The target is the addiction module toxin RelE from the Terrabacteria group.

Target sequence: MSVTFGKRGCEALLRKHPGLKARVAAAVESQIAHGLFKSKFATTERWEGQPIWECRVNEASAGSVRAAFSVRDGTAAVIYLSPTLQKRAFTAELNRFLRRRP

Starting nanobody (VHH) binder, numbered sequentially along the chain: QVQLVETGGGLVQPGGSLRLSCTASGYTIRDYTSNWVRQAPGKGLEWLSGIMPDGGAAYYVDSVKGRFTISRDNAKNTLYLQMNSLQPDDTAVYFCARDDDDDDDDEDKKYWGQGTQVTVSS

Here is the predicted structure of the unmutated complex.
């Protein structure tokens, strides 16, 4: 299982919290290994034609964060990380992020 | 209270078809993401398909894409899974589940039905 991190959506938080990348990768891998049965869609929007899933991740420096990820061909792409935990607020943030062009 | 009841399971030969139904009560099915999940004998739960509110965008795990179709009848408050080209490894208990969109930070919740057995055997 390969987990990639989108630079625009992830780099700021990953730089602030050096242990976060490993914890997010492990959480995403665990959800995929368990068949995504507890996973929820993060938004009604798509990433490269795929649904966008979300999960919460705990890390010592960052506390709790939410991660948005997609899965395609055995690869998980983490699209967006945020300390915003409230589901509606996270989804609104994610949708604004998705609509902005790099 | 929120309840989900699956029906339509049964015994079918390989290559056959079956339609599962999931009747929701205590909420309006149109307003929430609904899912189908299965558990094969001796295996863990596997998400199969989901259908979003408004416009009904549908998603599938690769292993069922092209064979299974999720749909919703809002007038009957019922979710469906049409399963075609069934094979023995589709044998499982099939559950419907609704995502919980509440802002509760304590746990990740879905509402689940009791499941219906599908057996694909010669």
């Amino acid at each position: 299982m390969s987990v990639t991190f989108g630079k625009r959506g992830c780099e700021a938080l990953l730089r602030k919290h050096p242990g976060l990348k490993a914890r997010v990768a492990a959480a995403v891998e665990s959800q995929i290994a368990h068949g995504l049965f507890k996973s929820k869609f993060a938004t009604t929007e798509r990433w490269e034609g795929q649904p966008i899933w979300e999960c919460r991740v705990n890390e010592a420096s960052a506390g709790s964060v939410r991660a948005a990820f997609s899965v395609r061909d055995g690869t998980a792409a983490v699209i967006y990380l945020s300390p915003t935990l409230q589901k509606r607020a996270f989804t609104a943030e994610l949708n604004r992020f998705l609509r902005r062009r790099p | 209270q929120v309840q989900l009841v699956e029906t339509g399971g049964g015994l079918v030969q390989p290559g056959g078809s079956l339609r599962l139904s999931c009747t929701a009560s205590g909420y309006t099915i149109r307003d929430y993401t609904s899912n189908w999940v299965r558990q094969a004998p001796g295996k863990g739960l596997e998400w199969l398909s989901g259908i979003m509110p408004d416009g009904g965008a549908a998603y599938y795990v690769d292993s069922v894409k092209g064979r299974f179709t999720i749909s919703r009848d809002n007038a009957k408050n019922t979710l469906y899974l049409q399963m075609n080209s069934l094979q023995p490894d589709d044998t499982a208990v099939y559950f419907c589940a609704r995502d919980d969109d509440d802002d509760d930070d304590d746990e990740d919740k879905k509402y689940w039905g009791q499941g219906t057995q599908v057996t694909v055997s010669s």

All structures and binding effects described here are computed estimates that await experimental confirmation.

Once G55R is introduced into CDR2 of the binder, binding to RelE is expected to stay about level with the starting design. Neither glycine nor arginine keeps a stable contact with the target, although binder M52 gains packing against target T43. The substitution is not carried forward.

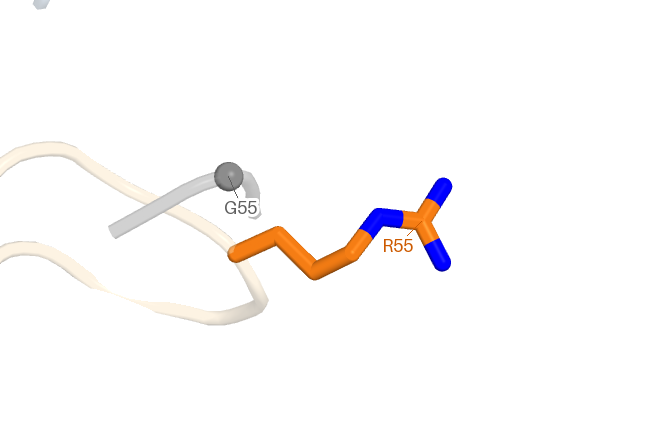
G55R, with no target residue near enough to draw; close-ups show the old side chain in gray, the new one in orange and any target residues in blue. Throughout, dashed lines are the polar contacts of just the one model drawn; the text goes by what most predictions agree on, which may be fewer bonds.

With S34A/D100N, the complex is predicted to weaken. In the starting design, binder S34 in CDR1 has no lasting target contact, while D100 in CDR3 makes a backbone hydrogen bond to target K40. The variant cannot be placed reliably on the target, so its contacts are unknown, and the loss cannot be assigned to either substitution. Both are dropped.

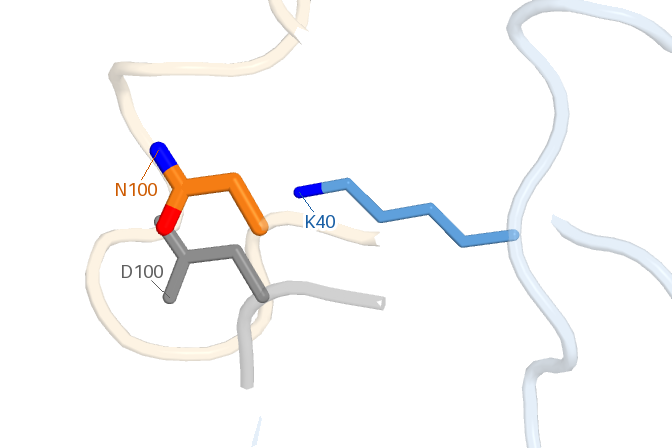
Binder substitution D100N with target K40.

For the Y59H/D108Q design, the computed verdict is strongly beneficial. In CDR2, binder H59 packs against target F41, R46 and P51 as the tyrosine does, though this model lacks the tyrosine's hydrogen bond to R46. In CDR3, Q108 rests against target K38, which D108 only grazes, and binder M52 adds packing on target T43. The smaller ring may fit its site better, or the longer, neutral glutamine may lie more easily along the lysine, but this pair does not separate the two effects. It becomes the best design so far.

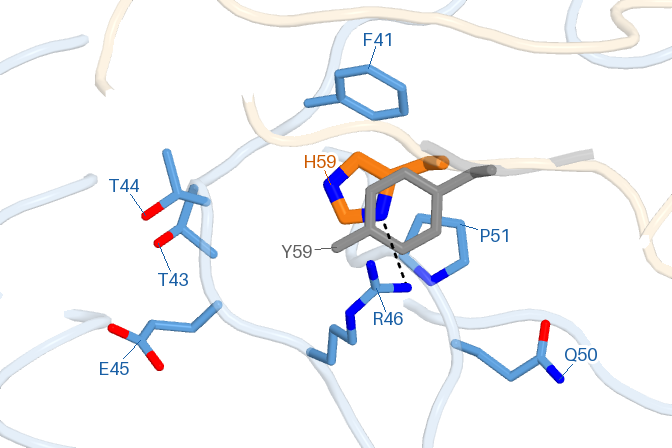
Binder substitution Y59H among target residues including F41, T44, R46 and P51.

When K110V is added, binding is expected to fall far below that of the best design so far. Binder K110 in CDR3 packs against target K38 and hydrogen-bonds to the backbone of target S39, whereas the variant yields no dependable bound arrangement. Valine is short and has no side-chain donor, so it probably cannot replace these interactions. K110 is retained.

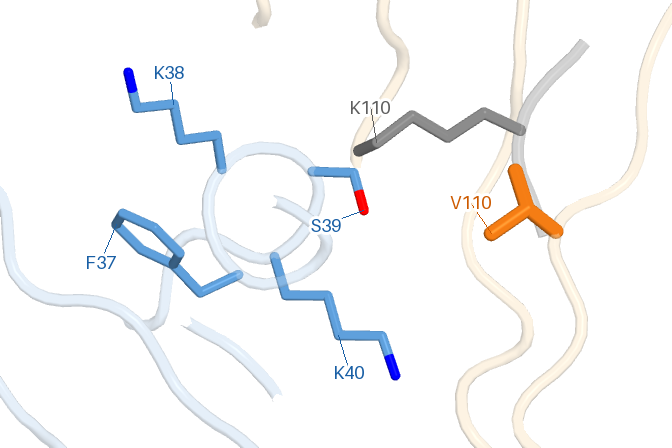
Binder substitution K110V with target F37, K38, S39 and K40.

With D104Y/E107D, the modelled complex remains about as strong as before. Binder D104 has no persistent partner, while Y104 packs against target Q86 and forms a backbone hydrogen bond to target R56. Shortening binder E107 to aspartate removes a marginal contact with target K40. The new CDR3 contacts bring no net gain in this pair, and neither substitution is kept.

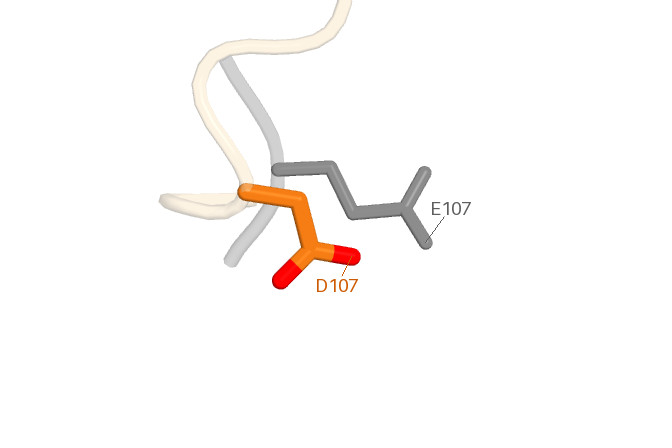
Binder substitution E107D, with no target residue close enough to show.

For A57P, the predicted effect is beneficial. Both alanine and proline at this CDR2 position pack against target T44, so the contacts alone do not explain the gain. Proline restricts the backbone and may hold the loop in a shape suited to this surface. A57P joins Y59H/D108Q in the best design so far.

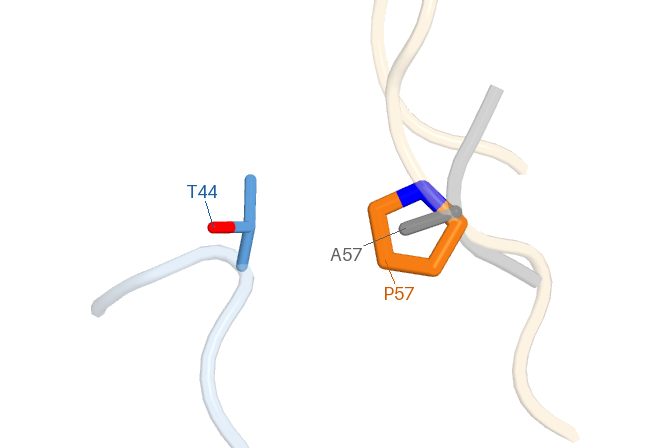
Binder substitution A57P beside target T44.

Once H59M is made, binding is expected to decrease sharply relative to the best design so far. In that design, binder H59 packs against target F41, R46 and P51 and now also hydrogen-bonds to R46. Methionine keeps the packing partners and reaches target T44, but the hydrogen bond disappears, as does the packing of binder P57 on T44. A flexible, nonpolar chain appears to be a poor replacement for the compact polar ring, and H59 stays.

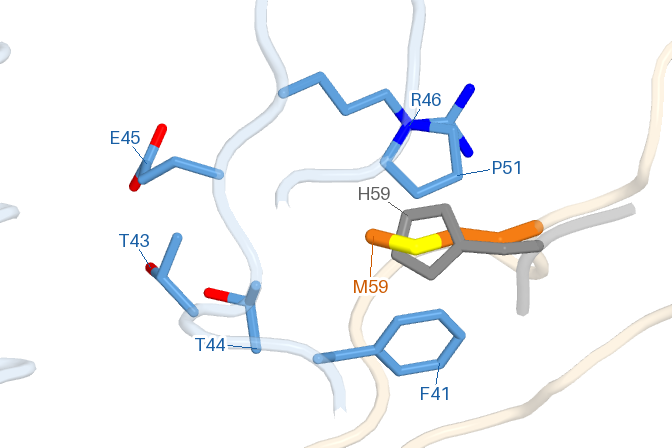
Binder substitution H59M with target residues including F41, T44, R46 and P51.

Owing to G50I, the complex is predicted to weaken greatly. Binder G50 in CDR2 lies just within reach of target F41, and the isoleucine variant has no reliably modelled binding position. Because binder T33, W47, M52 and H59 already gather around F41, a branched side chain here plausibly crowds the cluster. The glycine is kept.

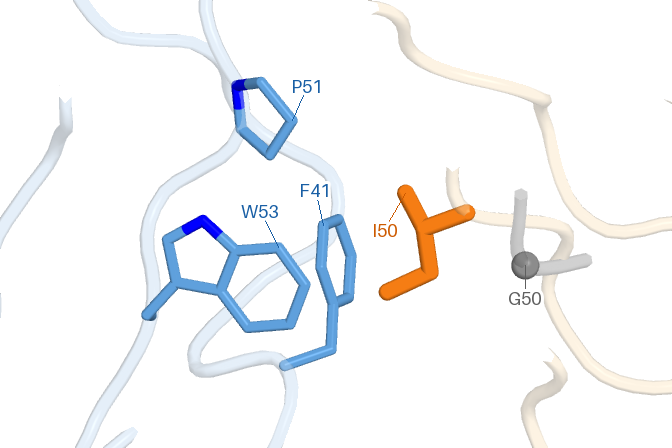
Binder substitution G50I with target F41, P51 and W53.

For the reversion H59Y, the computed verdict is strongly detrimental. Tyrosine preserves packing against target F41, R46 and P51, but it hydrogen-bonds to the backbone of target T44 in place of the histidine's bond to R46. The longer ring may sit less comfortably among the same neighbours. This single substitution isolates binder position 59 and supports histidine as a major source of the earlier gain from Y59H/D108Q. The reversion is discarded.

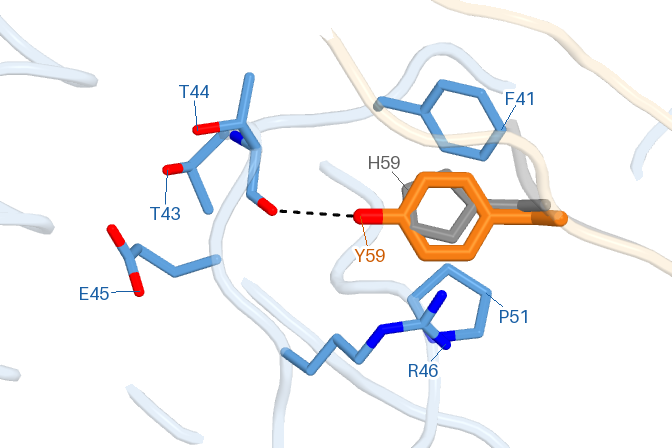
Binder substitution H59Y with target residues including F41, T44, R46 and P51.

When D54Y/Q108D is introduced, binding is expected to stay level with the best design so far. Binder position 54 in CDR2 holds no steady contact as either residue. Binder Q108 now only brushes target K38, K40 and E54, and D108 similarly brushes the two lysines. Elsewhere, binder D103 gains a hydrogen bond to the backbone of target K87, and binder E107 gains a salt bridge with target K38. Glutamine at 108 therefore seems dispensable, although compensation by D54Y is not excluded. The pair is not adopted.

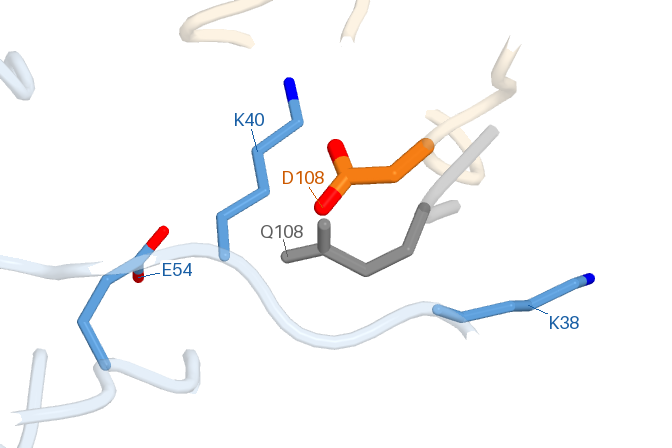
Binder substitution Q108D with target K38, K40 and E54.

As a result of D101F, the modelled complex weakens markedly. Binder D101 in CDR3 forms a salt bridge with target K87 in the starting design, but in the best design so far it only skims target K40, as does the phenylalanine. Binder K110 loses its packing on target K38, while binder D62 gains a hydrogen bond to target Q50. The direct contacts explain little, but replacing a small acid with a bulky hydrophobic ring may disturb the loop and reduce its attraction to this lysine-rich surface. D101 is retained.

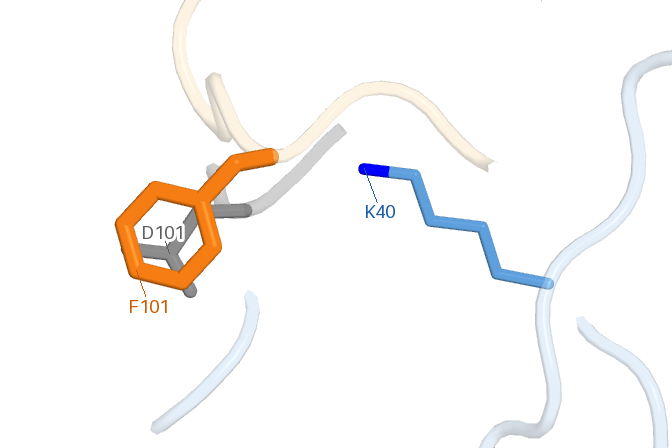
Binder substitution D101F near target K40.

For K110D, the predicted effect is strongly detrimental. Aspartate loses both the packing against target K38 and the hydrogen bond to the target S39 backbone. New contacts of binder W47 with target F37 and of binder D103 with target K87 do not compensate. An acid might seem a natural partner for target K38 and K40, yet this result and K110V together suggest that the reach and donor group of lysine matter more than charge complementarity. The lysine stays.

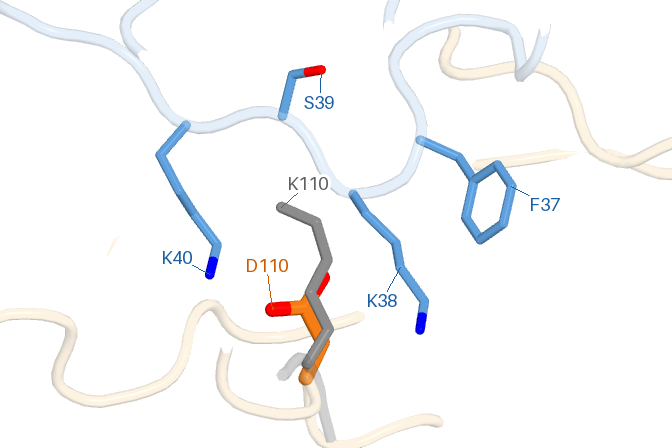
Binder substitution K110D with target F37, K38, S39 and K40.

Once G55R is tested again, now alongside A57P/Y59H/D108Q, binding is expected to increase over the best design so far. Binder position 55 still makes no sustained target contact as glycine or arginine, but binder D101 gains a backbone hydrogen bond to target K40. The benefit thus appears indirect, perhaps arising from a change in loop conformation. Since the same substitution is about neutral in the starting design, its value seems to depend on the rest of the sequence. G55R is carried forward.

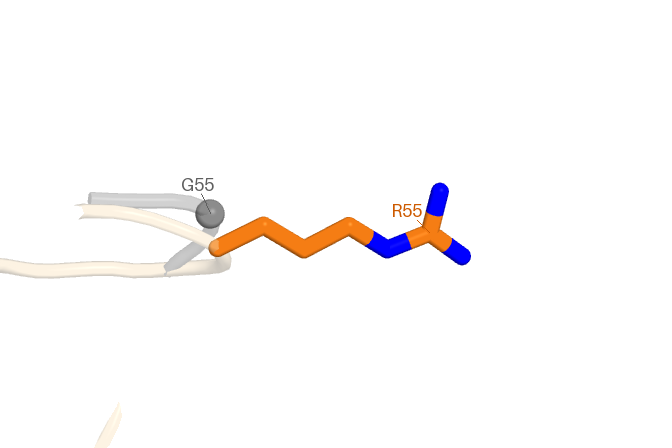
Binder substitution G55R, with no target residue within drawing range.

With A58H, the predicted strength of the complex is essentially unchanged. Binder residue 58 in CDR2 hydrogen-bonds to target R46 through its backbone as both alanine and histidine. A main-chain interaction can survive a change of side chain, which probably accounts for the tolerance. The substitution is not kept.

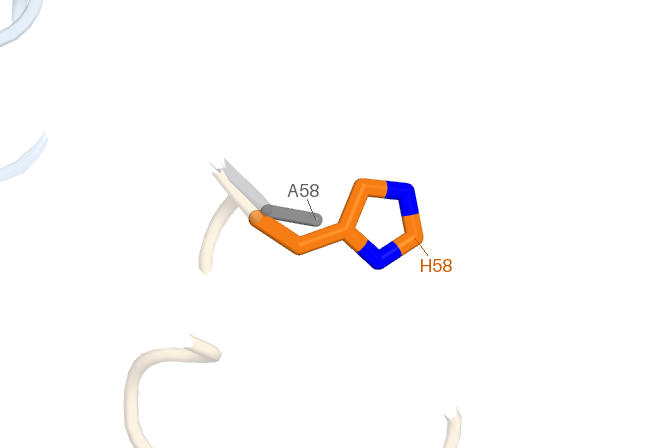
Binder substitution A58H, shown without target residues.

For A58T/H59Y, the computed verdict is strongly detrimental. Binder T58 maintains the backbone hydrogen bond to target R46. Binder Y59 again packs against target F41, R46 and P51 and exchanges the histidine's bond to R46 for one to the target T44 backbone. H59Y alone produces a similarly large predicted loss, making it the likely cause, although threonine is not tested separately. Both substitutions are dropped.

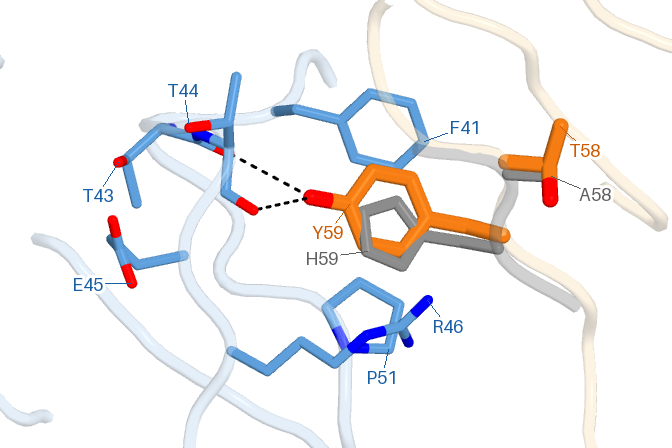
Binder substitutions A58T/H59Y with target residues including F41, T44, R46 and P51.

When G50R is introduced, binding is expected to drop far below that of the best design so far. Binder G50 makes only glancing contact with target F41, and no credible complex emerges with arginine in its place. Hydrophobic isoleucine and charged arginine fare alike, which points to a lack of room, or to a backbone that needs glycine, more than to polarity. G50 is retained.

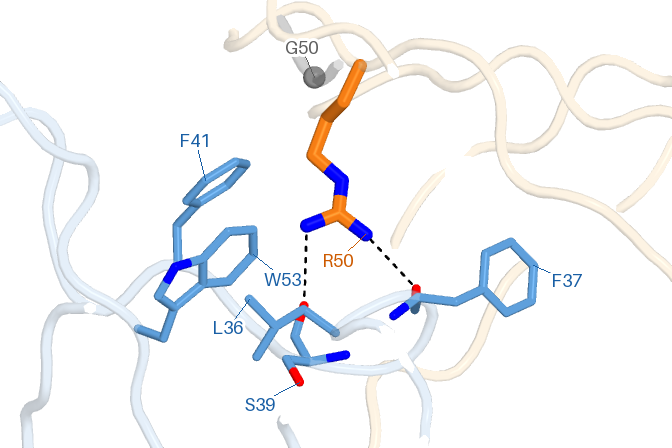
Binder substitution G50R with target L36, F37, S39, F41 and W53.

With E107Q, the complex is predicted to hold about as well as before. Binder E107 in CDR3 has no consistent target contact, and glutamine only lightly touches target K40. Binder D105 gains packing against target R56 and a salt bridge with target R66, while binder D101 loses its backbone hydrogen bond to K40. These shifts may offset one another, and the substitution is not adopted.

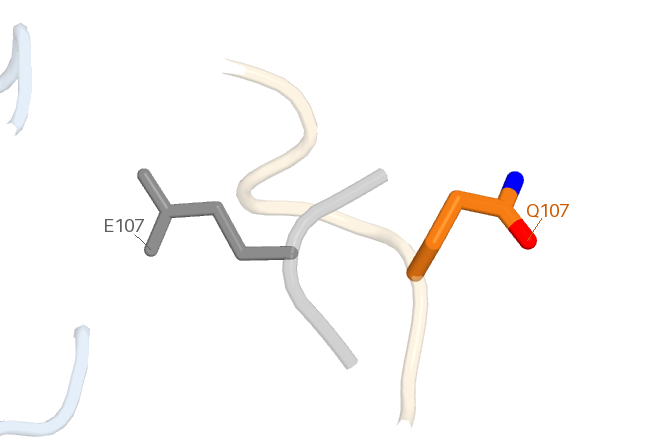
Binder substitution E107Q, with the previous binder superimposed on the new pose and no target residue near enough to draw.

The best design overall is G55R/A57P/Y59H/D108Q. It is predicted to bind far better than the starting design, and its interface is modelled with confidence.

Final sequence: QVQLVETGGGLVQPGGSLRLSCTASGYTIRDYTSNWVRQAPGKGLEWLSGIMPDRGPAHYVDSVKGRFTISRDNAKNTLYLQMNSLQPDDTAVYFCARDDDDDDDDEQKKYWGQGTQVTVSS

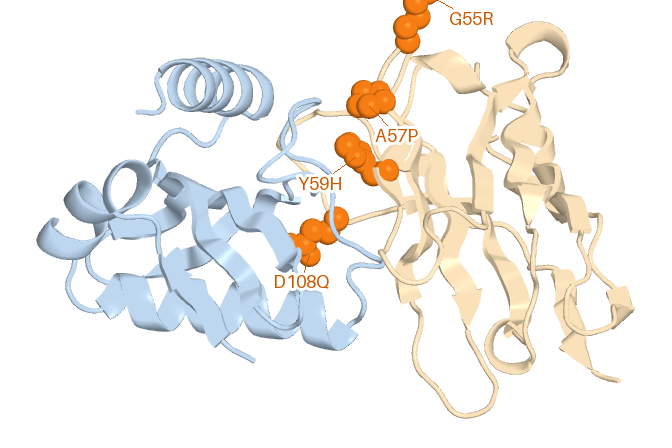
The whole final complex, with the target in pale blue, the binder in pale orange and the side chains that differ from the start as orange spheres.

The predictions favor a binder that covers the RelE loop residues from G35 to R46, together with nearby P51 and W53. Target F41 is the hub, surrounded by binder T33, W47, M52 and H59. The framework supplies large hydrophobic side chains: binder L45 and W112 pack against target F37, and W47 also contacts target L36 and W53 and makes a main-chain hydrogen bond with target G35. These framework positions are never varied, so their importance is inferred from contacts alone.

In binder CDR2, the predictions favor glycine at 50, proline at 57 against target T44, and a compact, polar histidine at 59 against target F41, R46 and P51. Arginine at 55 helps once the other retained substitutions are present, despite having no stable contact of its own. In binder CDR3, they favor lysine at 110, which reaches target K38 and the S39 backbone, and aspartate at 101, within an acidic stretch that lies along target K40 and K87. Binder positions 54, 58, 104, 107 and 108 appear more tolerant, though several are tested only in pairs.

The changes to avoid in the binder are bulky side chains at 50, tyrosine or methionine at 59, phenylalanine at 101, and short or acidic residues at 110, along with the S34A/D100N pair. Extra contacts or an opposite charge do not by themselves improve predicted binding, which appears to depend more on a close fit around target F41 and on preserving the interactions with target K38, S39 and K40.